# Swaps in a minibinder against a Gigasporaceae BTB/POZ protein

The binder covered an exposed strand edge on a BTB/POZ protein from Gigasporaceae, along with neighboring hydrophobic side chains and loops. All structures and outcomes here came from computation, and no affinity was measured.

Target sequence: MDELLEHVKNTVIKNEIDDEIIILNVGGVKFETTRKTLIAHPETTLGKLFDSKNSEALKPIHPNGNEYFIDRNGHAFYCILEYYRTGEVLWSDDIKSKEFPVSKHALELEIEYFKIPIHSEKRVARNLQQSVTVIDKFCDGLIRFINEAINRFVMKVNVTYRSYGALSGVSPFDNYENGKWFVEFEKQGHGLLSNEKIVSAIEKRLKNHFPSIKVTTERGIDYITLTMEDYLDMDSLVDNL

Starting binder, 64 residues: PTLEEIMQMLEDSGGDEDKIDEVPRLLAQFMYDNDDDDYDDEIEKIMQELNKYGQVWIPFFLPQ

Structure prediction before any mutation:
Amino acid sequence: MDELLEHVKNTVIKNEIDDEIIILNVGGVKFETTRKTLIAHPETTLGKLFDSKNSEALKPIHPNGNEYFIDRNGHAFYCILEYYRTGEVLWSDDIKSKEFPVSKHALELEIEYFKIPIHSEKRVARNLQQSVTVIDKFCDGLIRFINEAINRFVMKVNVTYRSYGALSGVSPFDNYENGKWFVEFEKQGHGLLSNEKIVSAIEKRLKNHFPSIKVTTERGIDYITLTMEDYLDMDSLVDNL
Amino acid sequence: PTLEEIMQMLEDSGGDEDKIDEVPRLLAQFMYDNDDDDYDDEIEKIMQELNKYGQVWIPFFLPQ
Repeated sequence: MDELLEHVKNTVIKNEIDDEIIILNVGGVKFETTRKTLIAHPETTLGKLFDSKNSEALKPIHPNGNEYFIDRNGHAFYCILEYYRTGEVLWSDDIKSKEFPVSKHALELEIEYFKIPIHSEKRVARNLQQSVTVIDKFCDGLIRFINEAINRFVMKVNVTYRSYGALSGVSPFDNYENGKWFVEFEKQGHGLLSNEKIVSAIEKRLKNHFPSIKVTTERGIDYITLTMEDYLDMDSLVDNL
Repeated sequence: PTLEEIMQMLEDSGGDEDKIDEVPRLLAQFMYDNDDDDYDDEIEKIMQELNKYGQVWIPFFLPQ
């Protein structure tokens, strides 16, 4: 019973602390928010400064007060605070505030100072877009290569990634034109063939053109095999000679 | 297994499809484990030998 009462008291105290109104005085511009809003992003400068477990927590201007001074650009800070509220920094549209214009560079300095992970989010979105483009071009190249392979009675195509040098002369096809389709995959495709979701997407794309194609993979390495034996009709070939 | 052992497996396969199919998998594992182009000549020989069994490669690489 006493442990439950103490737990309830501690939970109520923590919720009250987290819901408290905080005034951030950023270079003379005042913003109102809650402690809960700021600590929701614990990897950021403000998330760390308002963490109740942090021995170096920011002190209010007045003892027992709720106003905190931050010696930064207050006109840029509205974009920073919106990150804590929404999870996103609204870039160029917010930069165009008419009363106190803020340059992109000024905002980027504040993003870096507060350790907002905007570069990580943009990098993840850019990397995903690049991977989709790389996979699309890779599949187009595979479709072209498979057509040539079937015409030359190839039963299996082995596809791998290698982080050094090109292995020249190993394909019996004209590799210069085929190589152009794979260049971006060579640059950015490392690890993609070891990913089961990526291989499934490749197989689905290929089966749209070659319904009987079989795609097999080896877990943990950048390697797949395309099996085309069902497209080789040697009896029909012999009969039509 | 070493590249010599992998080539020997291919030579000893006797046309056995299951044995032949093990060779590309082992070669891919070797290339994954040995990220070094010192072996490229031996790897190419094995890949060219696989061509005789209707198997070809599309190797990829990162530019240095």

Below, positions up to 64 belong to the binder and higher numbers to the target. Each step modified the running best, initially the starting binder.

## M to I at position 31, Y to D at 32, N to F at 51, Q to G at 55

M31 lay against T160 and Y32 against I221, while N51 and Q55 hydrogen-bonded to V170 and N158, respectively. After these swaps, the binder was predicted to bind far more loosely. No reliable pose emerged, leaving the cause open.

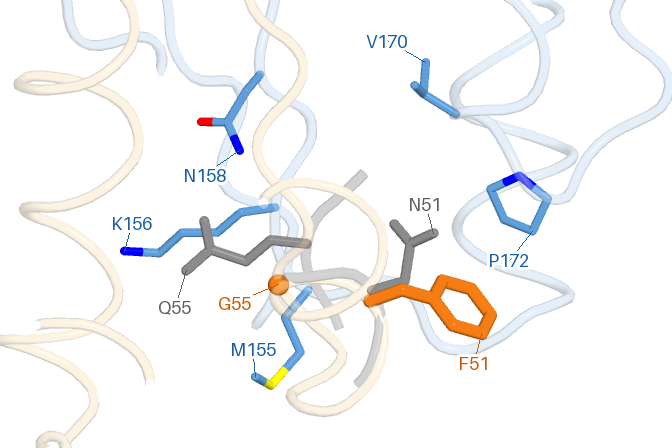
N to F at 51 and Q to G at 55, overlaid on the earlier pose near N158 and V170, with old side chains gray, new ones orange and target residues blue. These views use one predicted model apiece and draw its polar contacts as dashes; the discussion ignores those that don't recur across predictions.

## M to I at position 47, Q to M at 48, P to I at 59

M47 contacted L167 and V170, Q48 grazed G169, and P59 grazed V170 and E186. Scoring placed the variant far above the running best, and it was carried forward. I47 retained V170, M48 made no lasting contact, and I59 packed against T160, R162 and L167. Isoleucine suits a strand better than proline, which may have helped, although no swap was isolated.

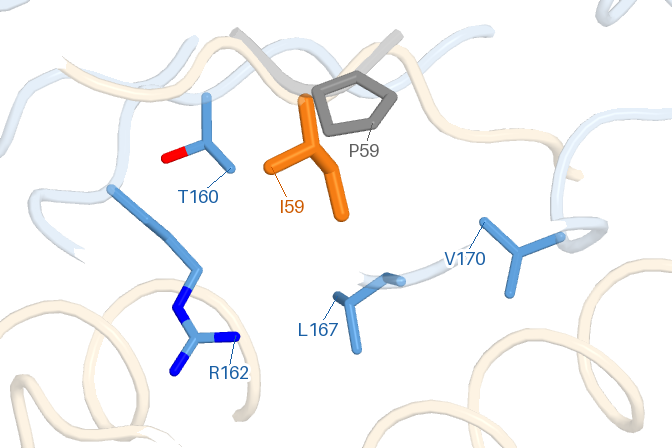
P to I at 59, near T160, R162 and L167.

## E to Q at position 17, P to A at 24, F to L at 61, L to A at 62

E17 sat near the like-charged E229, P24 touched N158, F61 lay along R162 and Y164–L167, and L62 contacted Y161, S163 and H190. The combination improved predicted binding and became the running best. L61 settled against A166 and S168, while A62 kept Y161 and its backbone bond to R162. Relieved charge repulsion or an easier fit against the loop may have contributed.

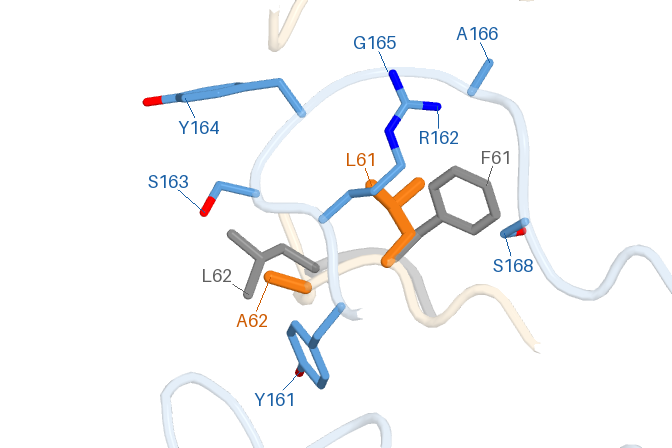
F to L at 61 and L to A at 62, near Y161, A166 and S168.

## E to M at position 44, Q to H at 55, P to V at 63

E44 touched L167, Q55 engaged K156 and N158, and P63 skimmed E186 and K187. Computed affinity turned out lower. M44 and H55 preserved their contacts and V63 held none, so the contacts did not explain the decline.

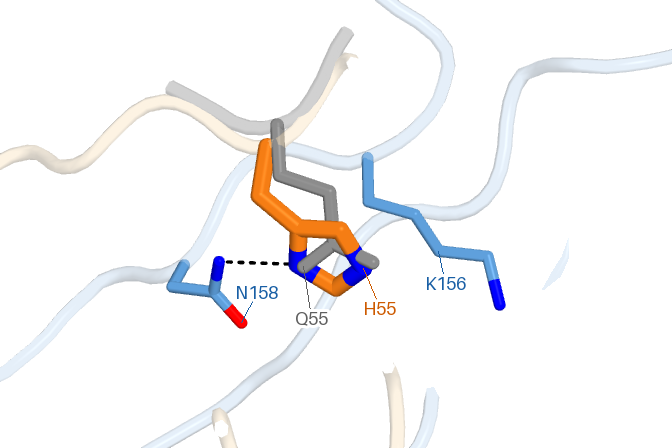
Q to H at 55, near K156 and N158.

## A to L at position 24, V to F at 56, A to D at 62

A24 brushed N158 and Y223, V56 nestled among F145, V154, V157 and P172, and A62 touched Y161. The modelled outcome was a large loss. F56 gave up F145 and V157, and D62 left Y161. The ring may have fitted valine's pocket poorly.

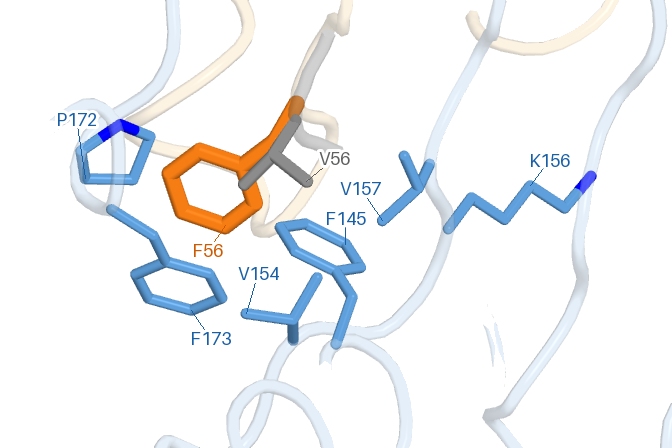
V to F at 56, near F145, V154 and P172.

## A to R at position 24, A to L at 28, Y to W at 53, L to Y at 61

A24 and A28 faced Y223, Y53 grazed M155, and L61 touched A166 and S168. Binding was expected to fall far below the running best. R24 and Y61 gained hydrogen bonds, but R25 lost its salt bridge to E218 and D40 its bond to L167. Added bulk may have displaced these neighbors.

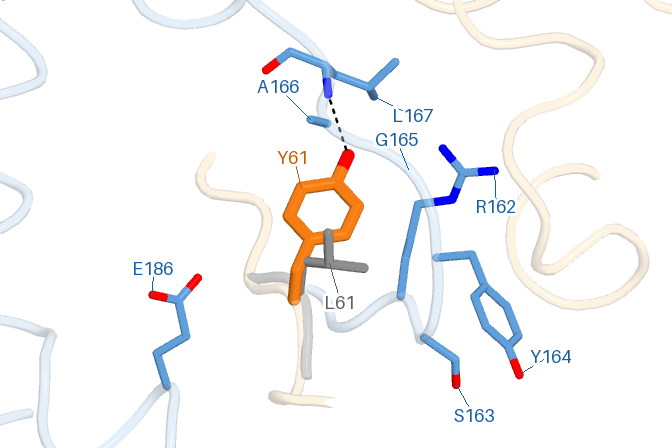
L to Y at 61, near R162, L167 and E186.

## A to E at position 24, R to Q at 25, I to V at 58

A24 skimmed N158, R25 paired with E218, and I58 contacted F145, V157, V159 and F182. The variant was predicted to bind much more loosely. E24 paired with K156, but Q25 lost E218 and V58 lost V157 and F182, possibly leaving that pocket underfilled.

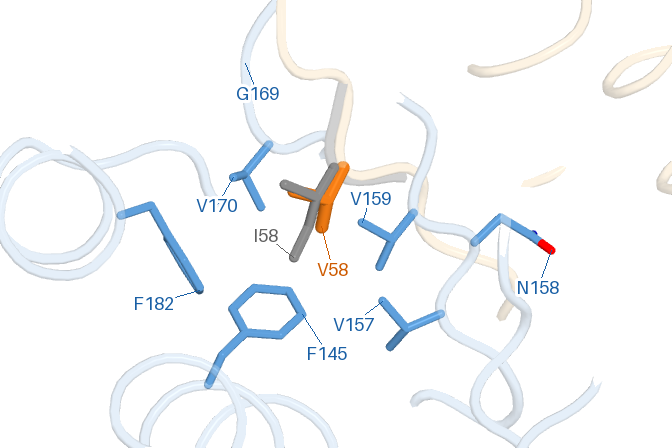
I to V at 58, near F145, V159 and F182.

## Q to W at position 17, D to Q at 35, D to E at 40

Q17 brushed M155 and K156, D35 touched Y164, and D40 bound R162 and the A166–L167 backbone. Scoring placed the variant about level with the running best, which was retained. W17 packed against M155 and Q35 bonded to S163. E40 preserved the salt bridge and backbone bonds, plausibly explaining its tolerance here.

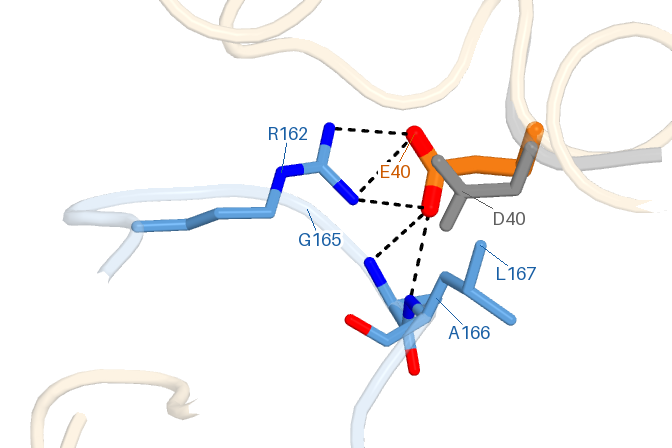
D to E at 40, near R162, A166 and L167.

## Q to A at position 17, A to Q at 24, D to W at 36, I to Y at 47

The original residues only grazed the target, near M155, N158, R162 and L167, respectively. The swaps severely impaired predicted binding. Without a dependable pose, the cause remained unclear.

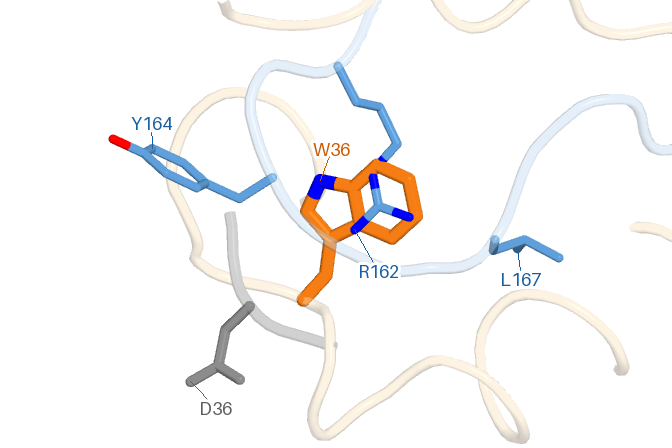
D to W at 36, overlaid on the earlier pose near R162 and Y164.

## A to M at position 28, D to V at 35, D to M at 40, V to M at 56

A28 touched Y223, D35 touched Y164, D40 paired with R162, and V56 occupied the F145 pocket. Computed affinity came out far lower. M28 broadened its contacts, but M56 exchanged V157 for F173 and M40 lacked the salt bridge and loop hydrogen bonds. Extra hydrophobic contact apparently could not compensate.

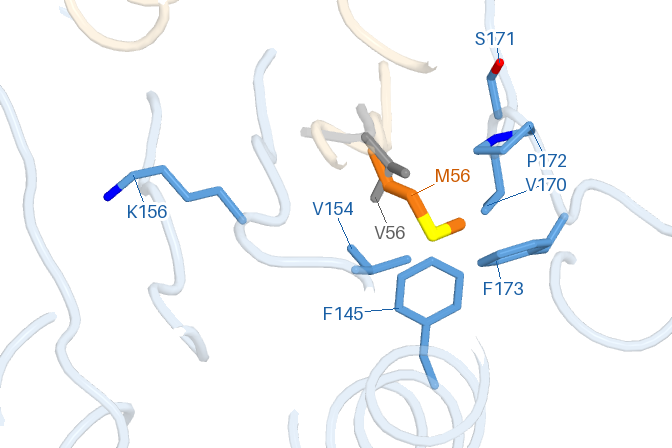
V to M at 56, near F145, P172 and F173.

## D to L at position 35, D to Q at 36, F to W at 60, L to R at 61

D35 touched Y164, D36 skimmed R162, and L61 touched A166 and S168. F60 sat among F138, V159, Y161, F182, F185 and E186. The predicted result was a large loss. W60 left V159, R61 lost leucine's packing, and A62's backbone bond to R162 disappeared, suggesting a disturbed strand end.

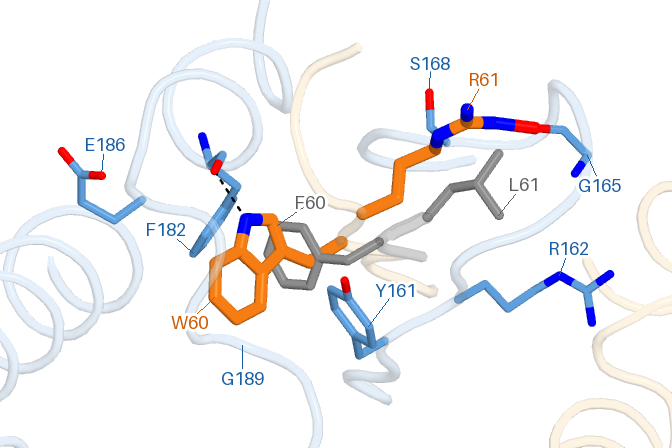
F to W at 60 and L to R at 61, near Y161, G165 and F182.

## Q to E at position 17, Q to H at 55, V to P at 56, L to F at 61

Q17 grazed K156, Q55 bonded to N158, V56 paired its backbone with K156 and N158, and L61 touched A166 and S168. Binding was expected to decrease sharply. P56 lost F145, V157 and the K156 bond, while F61 shifted to R162. Proline lacks a backbone NH, which probably weakened the strand pairing.

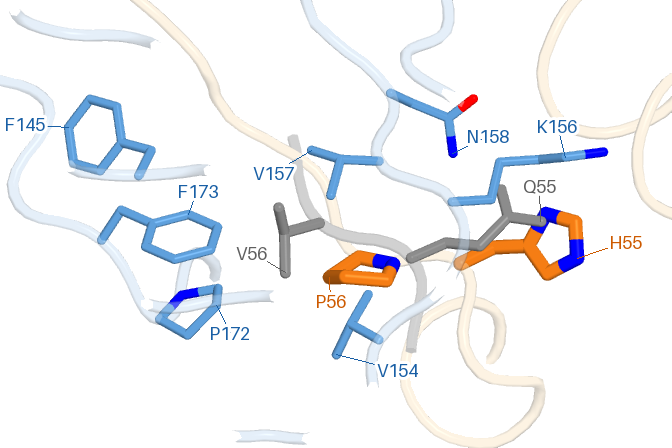
V to P at 56 and Q to H at 55, near K156 and N158.

## D to W at position 21, F to Y at 60, A to M at 62

D21 paired with K156, F60 filled its aromatic pocket, and A62 touched Y161. Afterward, the binder was modelled as binding far more loosely. M62 added H190, but W21 forfeited the salt bridge and Y60 lost F138 and F185. Tyrosine's hydroxyl may have suited that nonpolar pocket poorly.

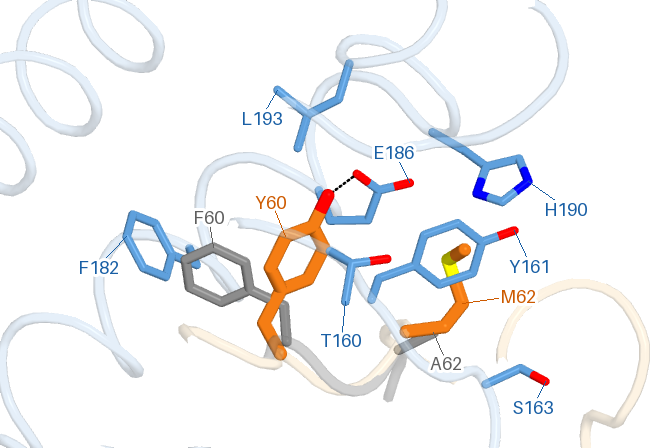
F to Y at 60 and A to M at 62, near Y161, F182 and H190.

## D to E at position 40, Y to H at 53, F to Q at 60

D40 bound R162 and the adjoining loop, Y53 brushed M155, and F60 reached F138 and F182. Scoring placed the variant below the running best. E40 kept the salt bridge but dropped the loop bonds, and Q60 packed only against Y161 and F185. Since E40 had been tolerated earlier, losing the ring seemed the likelier cause.

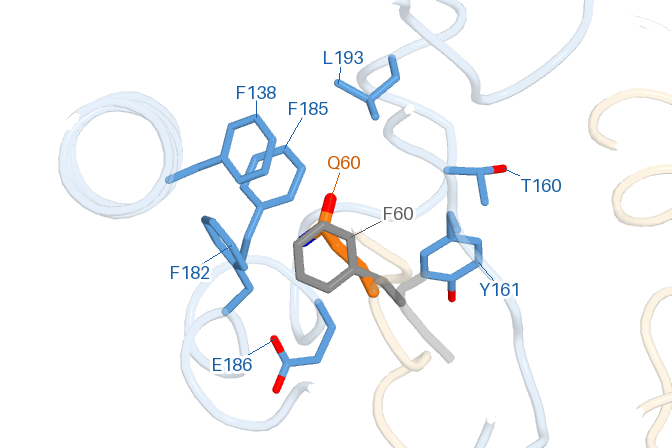
F to Q at 60, near Y161 and F185.

## A to L at position 24, D to S at 40, V to A at 56, L to F at 61

A24 grazed N158, D40 paired with R162, V56 reached V157 and P172, and L61 touched A166 and S168. These swaps greatly impaired predicted binding. S40 lost the salt bridge, A56 lost V157 and P172, and F61 moved toward S163 and Y164. Serine and alanine were probably too short for their sites.

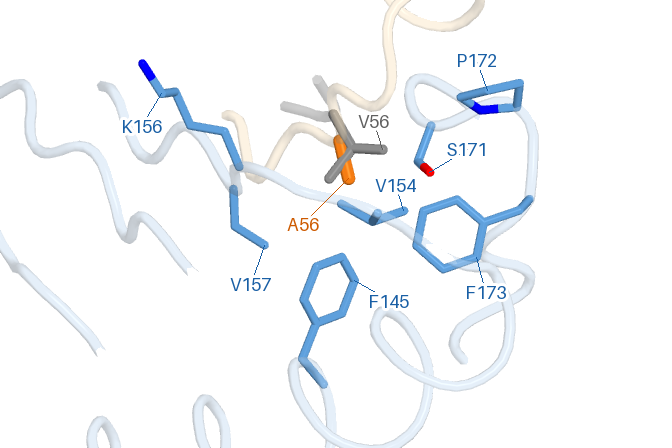
V to A at 56, near F145, V154 and F173.

## I to R at position 43, I to F at 59, F to S at 60, A to R at 62

I43 touched L167, I59 lay across T160, R162 and S168, F60 filled its pocket, and A62 touched Y161. Computed affinity was far lower. The pose shifted, R43 approached the like-charged R162, and S60 retained only E186. Repulsion and an emptied pocket may both have contributed.

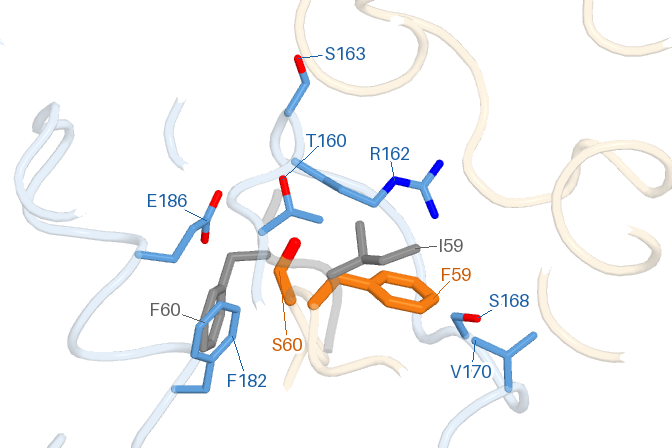
F to S at 60 and I to F at 59, near R162, V170 and E186.

## R to N at position 25, M to D at 31, G to M at 54, I to T at 59

R25 paired with E218, M31 and I59 touched R162, and G54 made backbone bonds to M155 and K156. Predicted engagement suffered a large loss. No trustworthy pose was available to explain it.

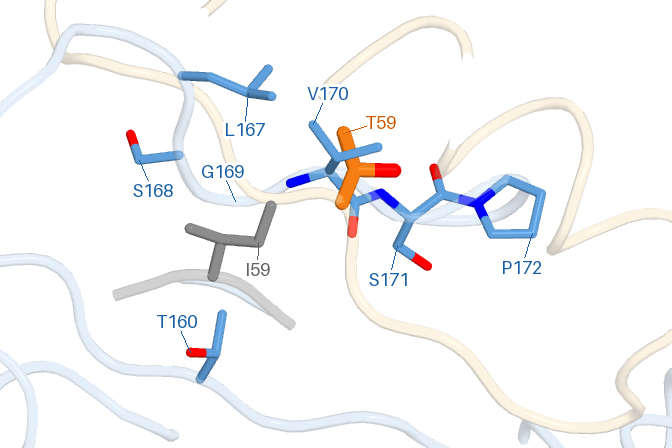
I to T at 59, overlaid on the earlier pose near T160 and S168.

## The overall best and what the target favors

The overall best combined the swaps from the second and third steps. It had a confidently predicted interface and ranked far above the start.

Final binder: PTLEEIMQMLEDSGGDQDKIDEVARLLAQFMYDNDDDDYDDEIEKIIMELNKYGQVWIIFLAPQ

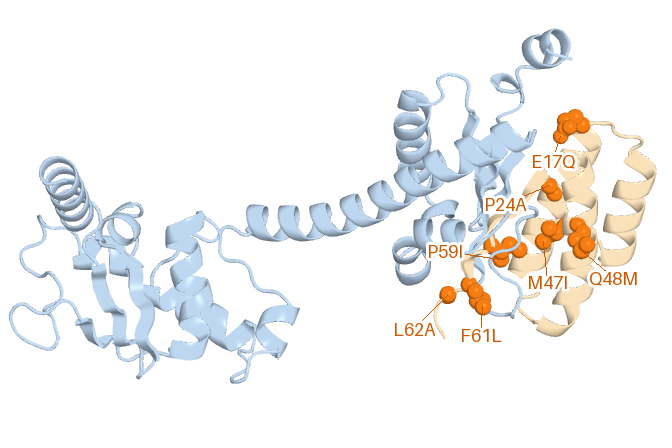
The final complex, with the target pale blue, the binder pale orange and side chains differing from the start as orange spheres.

Because swaps came in groups, individual preferences remained inferences. The predictions favored backbone pairing between binder positions 54–62 and the target's M155–R162 edge. Along that stretch, they favored valine at 56 and isoleucine at 58 against F145 and V157, isoleucine at 59 across T160 and R162, and phenylalanine at 60 among F138, F182 and F185. Leucine at 61 and alanine at 62 sufficed beside the loop.

Around this core, the favored design paired acids at 21 and 40 with K156 and R162, and arginine at 25 with E218. The predictions argued against removing these salt bridges, putting proline in the strand, resizing the side chains at 56, 58 or 60, adding bulk at 24 or 61, and placing positive charge beside R162.